Mutating a nanobody against a GIY-YIG domain protein

The target is a GIY-YIG domain-containing protein from a marine sediment metagenome, possibly just one domain of it: MREKTFKNSPKGRSELPSRAGEYILLGKFGNEVYKGRTDNFRRKIKEHHYDKSKIFSYIKIKYGKEYNNDN

The starting nanobody is: QVQLQESGGGLVQPGGSLRLSCAASGSISSISAVGWYRQTPGNQRELVATILNNGLTVYADSLKGRFTISRENAENTVYLQMNSLKPEDTAIYYCKYITTDFRRPSRNYWGQGTQVTVSS

The two are predicted to dock like this:
Amino acid sequence: MREKTFKNSPKGRSELPSRAGEYILLGKFGNEVYKGRTDNFRRKIKEHHYDKSKIFSYIKIKYGKEYNNDN
Amino acid sequence: QVQLQESGGGLVQPGGSLRLSCAASGSISSISAVGWYRQTPGNQRELVATILNNGLTVYADSLKGRFTISRENAENTVYLQMNSLKPEDTAIYYCKYITTDFRRPSRNYWGQGTQVTVSS
Repeated sequence: MREKTFKNSPKGRSELPSRAGEYILLGKFGNEVYKGRTDNFRRKIKEHHYDKSKIFSYIKIKYGKEYNNDN
Repeated sequence: QVQLQESGGGLVQPGGSLRLSCAASGSISSISAVGWYRQTPGNQRELVATILNNGLTVYADSLKGRFTISRENAENTVYLQMNSLKPEDTAIYYCKYITTDFRRPSRNYWGQGTQVTVSS
């Protein structure tokens, strides 16, 4: 089980793994904005970044073998 | 259950310095951010500074570099160094821990506050 936090910047988004797992979108002060699950962090976070209904500054992800199926 | 204890407040002359401490006890996991807020009578609590789990810091724009937040991981303690204090810094200062978890709602923990008074 791996956990990591990325900045919502062009560089930070490009460093996201193209893997399945759970994520938490965090605001500027570390507050939770949204939680979700995806089959691909890089794609999903890019979608959220361009979805103007959510403002977030950081992305915390959790991934590992248990997420590799069905998503 | 998290318990927070602030210390270091008090009366200080303009231009002086204080160092606030906030020690956390109890079971703490999944800390997202730790920070300091302040409140004057009749107003909402406002951000002073926060430090995220990855070490990034955020300060209120009005502080102009007079305050520094830091965290001692081994002691589970967060500090606020306040320099060049002004009467307008007079407030109750609260520490705040934010936890995030993938399975449960995020939680906010507040201390009881410590009074800082800047007066000649």

The site spans several target strands, carrying E3, T5, K7, E22 to I24, K35, Y58 and K60 to K62, plus the loop from K28 to E32. Numbering is sequential along each chain, with no antibody scheme. All structures and binding outcomes here are computed, not measured. Each mutant is compared with the best design so far, the reference.

I'd call S30G, I31V and F102Y together a predicted winner. In CDR3, F102 already lies against target E3, E22 to I24 and K60 to K62. Tyrosine keeps that seat and adds hydrogen bonds to E3 and the I61 backbone. The two CDR1 positions make little contact before or after, so the hydroxyl is the likeliest cause, though it isn't tested alone. This mutant becomes the reference.

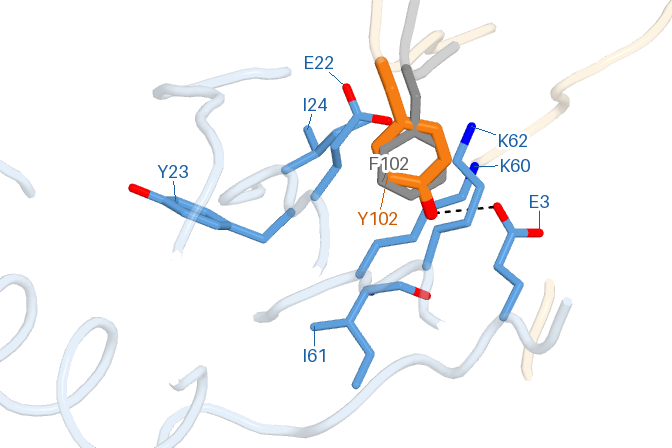
F102Y among target E3, E22 to I24 and K60 to K62, with the old side chain gray, the new one orange and the target blue. In every panel, a dashed line is a polar contact in that particular model; the text follows the consensus of the predictions, so the two can differ.

Carrying T100S and Y102F, the nanobody is predicted to bind about as well as the reference. Position 102 loses its hydrogen bonds, while nearby position 100 trades one to target K60 for one to E32. Either the changes offset each other or the hydroxyl is worth less than it looks. Neither mutation is kept.

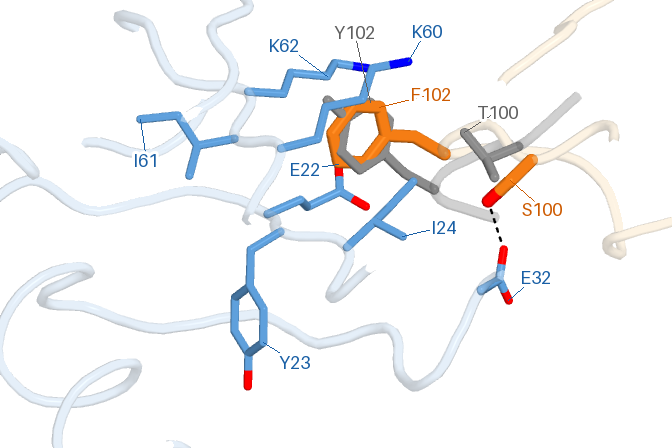
Y102F and T100S beside target E22 to I24, E32 and K60 to K62.

The S32D and Y102F mutant is expected to be less able to bind. In CDR1, S32 hydrogen bonds to the backbone of target G30, whereas aspartate forms a salt bridge with K60. That charge pair apparently can't cover the bonds lost at binder positions 32 and 102, so the reference stands.

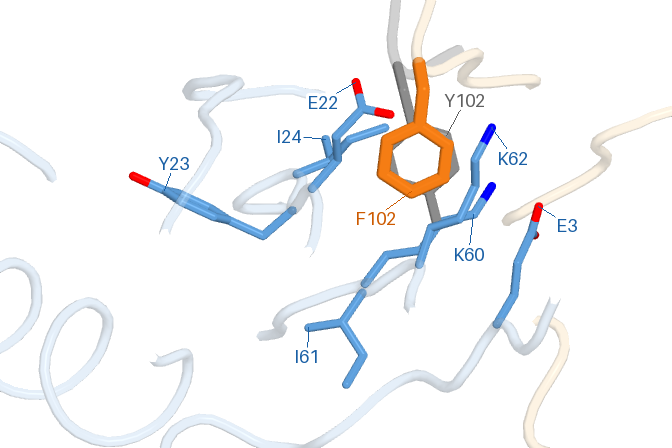
Y102F with target E3, E22 to I24 and K60 to K62.

If you make L52I and N53D in CDR2, predicted binding goes up sharply. Position 52 rests against target Y58 either way. N53 only grazes target T5 and K60, but D53 settles against T5, hydrogen bonds to it and forms a salt bridge with K60. An acid beside that lysine plausibly explains much of the gain, though the isoleucine may help too. Both mutations carry forward.

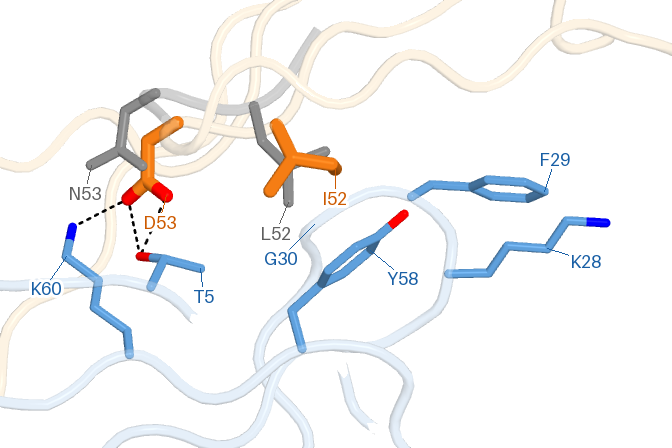
L52I and N53D near target T5, K28 to G30, Y58 and K60.

Introduce G30S and S106K and what you get is a steep decline in predicted binding. In the reference, binder G30 skims target K60, and S106 in CDR3 lies against E32. Lysine beside a glutamate sounds attractive, but the mutant can't be placed reliably on the target, so contacts can't explain the result. Both are dropped.

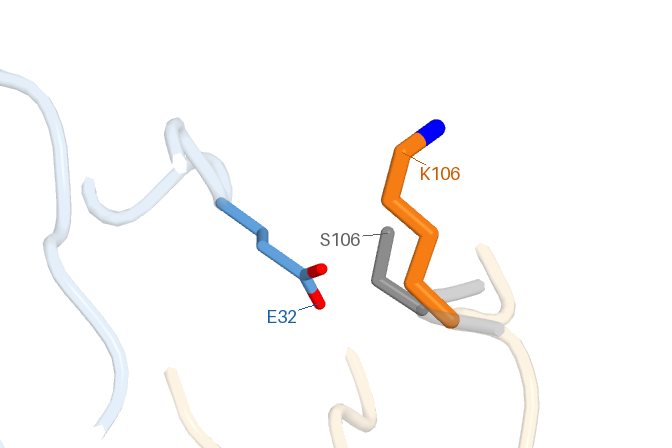
S106K and target E32.

With I98T and Y102F, modelled binding weakens. I98 in CDR3 covers G30 and N31 of the target loop, while the smaller threonine scarcely reaches it. Thinner packing there and the missing tyrosine hydrogen bonds could each contribute. The reference stays.

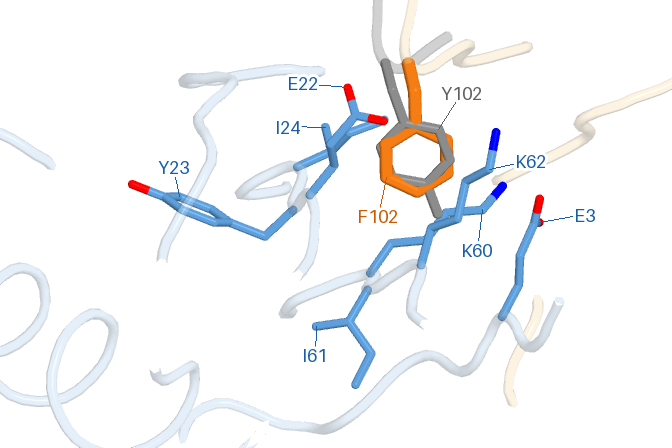
Y102F against target E3, I24, I61 and their neighbors.

I'd call I52F with Y102F a heavy loser in predicted binding. F52 still meets target Y58 and now reaches target G30, but binder S32 loses its hold on that glycine's backbone and on L26. The larger ring may crowd the loop, on top of the bonds lost at binder position 102. Neither is retained.

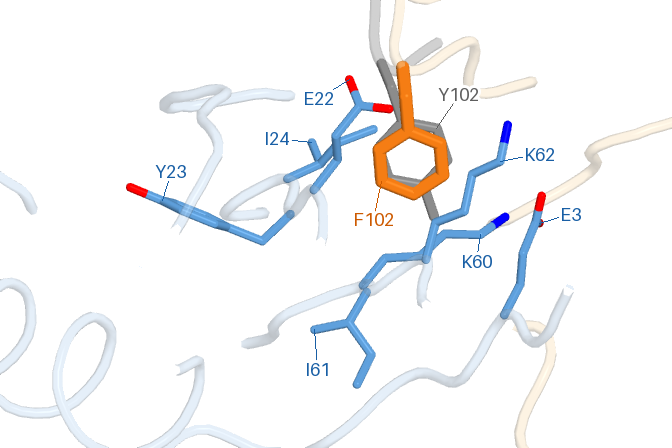
Y102F surrounded by target E3, E22 to I24 and K60 to K62.

Carrying L56D and T99V, the nanobody is predicted to be a stronger binder. L56 in CDR2 simply leans on target K7 and Y58. Aspartate stays against Y58, hydrogen bonds to it and makes a salt bridge with K7, which seems a better use of their polar tips. Binder position 99 has no lasting contact either way, though an indirect effect is possible. This is the new reference.

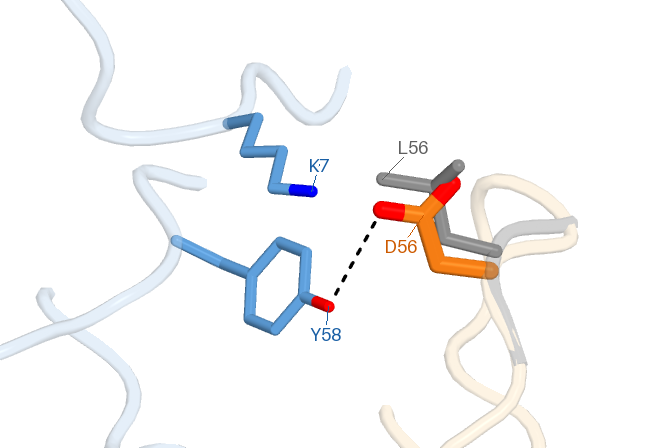
L56D beside target K7 and Y58.

The I52K and S106I mutant is expected to be far less able to bind. In the reference, I52 sits against target F29 and Y58, and S106 hydrogen bonds to E32. A charge in that aromatic patch and a hydrocarbon by the glutamate both look mismatched, but that is a guess, since no trustworthy binding arrangement emerges. Both are discarded.

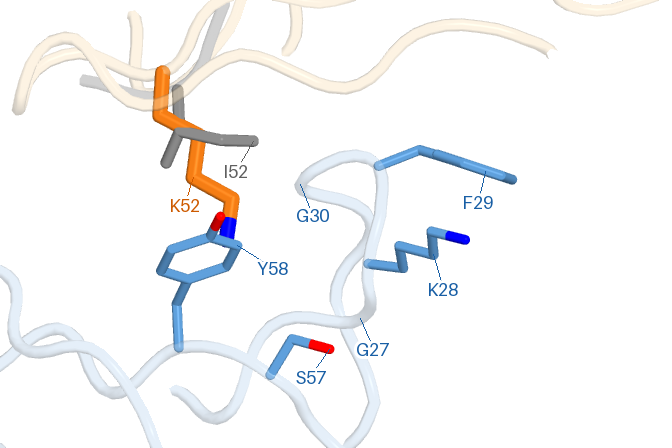
I52K, laid onto the reference pose, near target G27 to G30, S57 and Y58.

If you make G30Y and R103H, computed binding goes down. Y30 gains contact with target E3, but in CDR3 the salt bridge from R103 to target E22 becomes a histidine hydrogen bond, and S106 loses its bond to E32. The extra packing probably doesn't repay those losses, and the reference is unchanged.

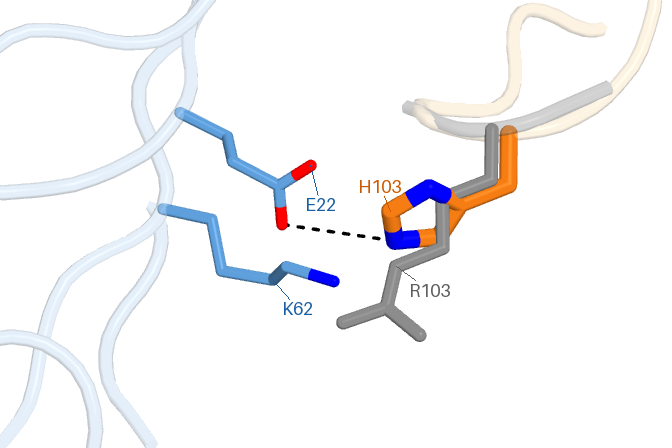
R103H near target E22 and K62.

Introduce G30S, D53S and Y102F and you get a predicted decline in binding. S53 keeps the hydrogen bond to target T5 but gives up the K60 salt bridge, and F102 again lacks the tyrosine's bonds. K60 picks up hydrogen bonds from binder S30 and T100, which appear not to compensate. None of these is kept.

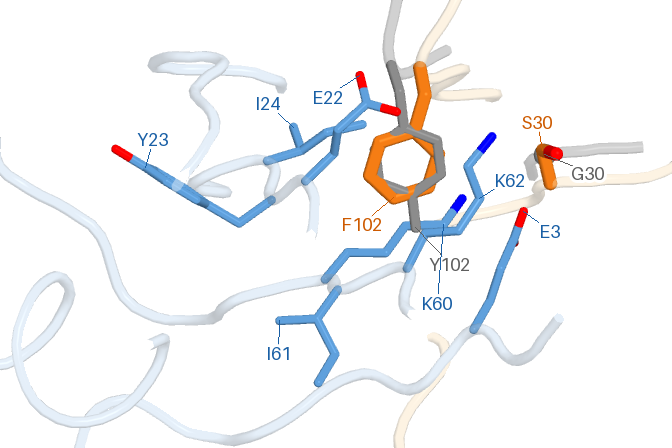
Y102F and G30S with target E3, E22 to I24 and K60 to K62.

With S32L and R103N, predicted binding weakens. L32 touches target L26 and K60, but has no hydroxyl to offer the backbone of target G30. The short, neutral N103 lets go of E22, and binder Y102 loses its bond to E3. Lost polar pairings are the likely cost, and the reference holds.

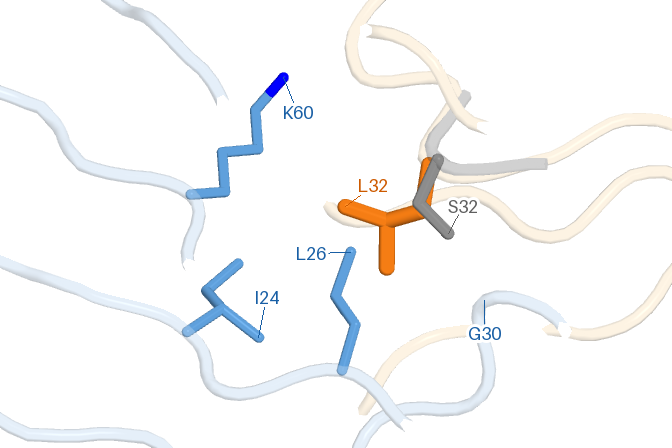
S32L among target I24, L26, G30 and K60.

I'd call the combination of I98P, T100R and S106R a big predicted loser. P98 only brushes the target loop that isoleucine covered. Neither arginine forms a salt bridge with target E32, the S106 hydrogen bond disappears, and the whole nanobody shifts. Proline may reshape CDR3, or the long side chains may not fit. All are dropped.

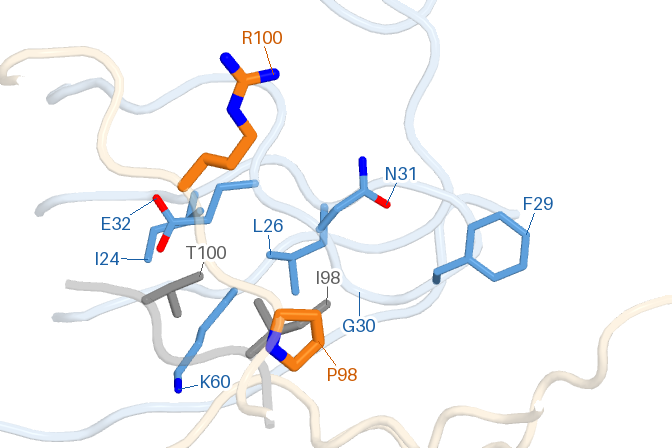
I98P and T100R near target I24, L26, F29 to E32 and K60.

Carrying T50V, R103G and S106N, the nanobody is expected to be a much weaker binder. V50 in CDR2 keeps its contact with target F29, and N106 still hydrogen bonds to E32. Glycine, however, removes the salt bridge to target E22, and neighboring Y102 comes away from E3. I suspect the lost charge and a floppier CDR3. The reference stays.

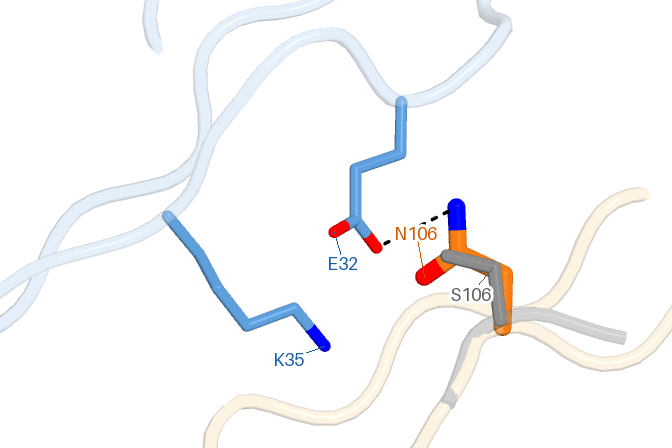
S106N beside target E32 and K35.

The V31L and D53G mutant is predicted to bind less well. Position 31 remains at the fringe of target K60, while G53 loses both the T5 hydrogen bond and the K60 salt bridge. Other binder residues hydrogen bond to K60 instead, again suggesting that neutral partners don't replace the aspartate. Neither mutation carries forward.

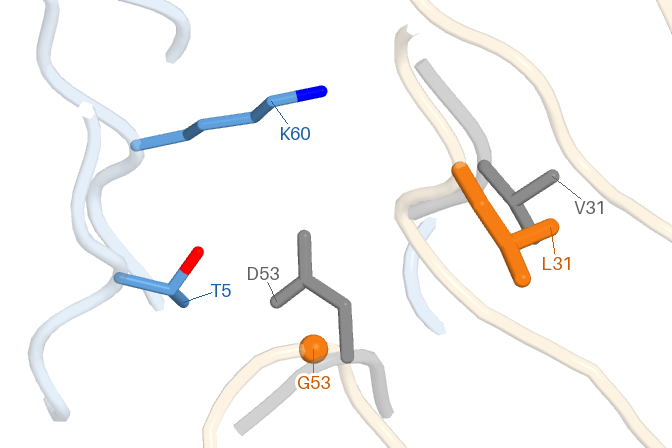
D53G and V31L with target T5 and K60.

If you make G30R, T50S and Y102F, modelled binding goes down. R30 gains a salt bridge with target E3, but S50, a methyl short of threonine, hardly reaches F29, and F102 loses the bonds to E3 and I61. The losses seem to outweigh the new charge pair, so this mutant is set aside.

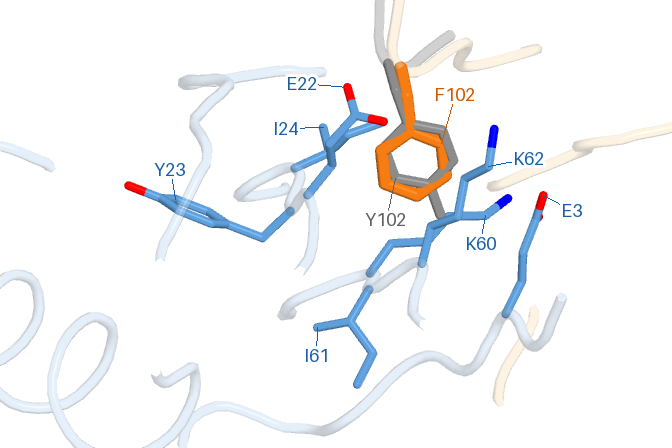
Y102F alongside target E3, E22 to I24 and K60 to K62.

The best design carries S30G, I31V, L52I, N53D, L56D, T99V and F102Y, and is predicted to bind far better than the start, with a confidently modelled interface: QVQLQESGGGLVQPGGSLRLSCAASGSISGVSAVGWYRQTPGNQRELVATIIDNGDTVYADSLKGRFTISRENAENTVYLQMNSLKPEDTAIYYCKYIVTDYRRPSRNYWGQGTQVTVSS

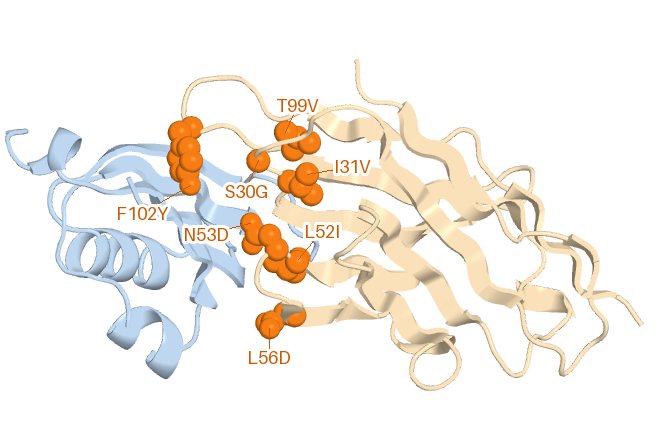
The final complex, with the target pale blue, the binder pale orange and side chains that differ from the start as orange spheres.

So what does this target want? Since mutations always come in groups here, individual roles are inferences. The predictions favor acids in CDR2 facing the target's lysines: D53 for K60 and T5, and D56 for K7 and Y58. Beside them, the binder's modestly sized L47, T50, I52 and V58 cover target F29, with I52 also on Y58. Small, polar S32 and hydrophobic I98 hold the target loop around its G30.

In CDR3, the predictions favor an aromatic ring at 102, probably tyrosine for its bonds to target E3 and I61, although phenylalanine ties when paired with T100S. They also favor arginine at 103 for target E22 and serine at 106 for E32, while D101 and R104 make backbone hydrogen bonds with target K35. They argue against a ring or a charge at binder position 52, removing the charge at 53 or 103, aspartate or leucine at 32, shrinking I98, and bulky residues at 106. A new salt bridge is no guarantee of better predicted binding when existing contacts are lost along the way.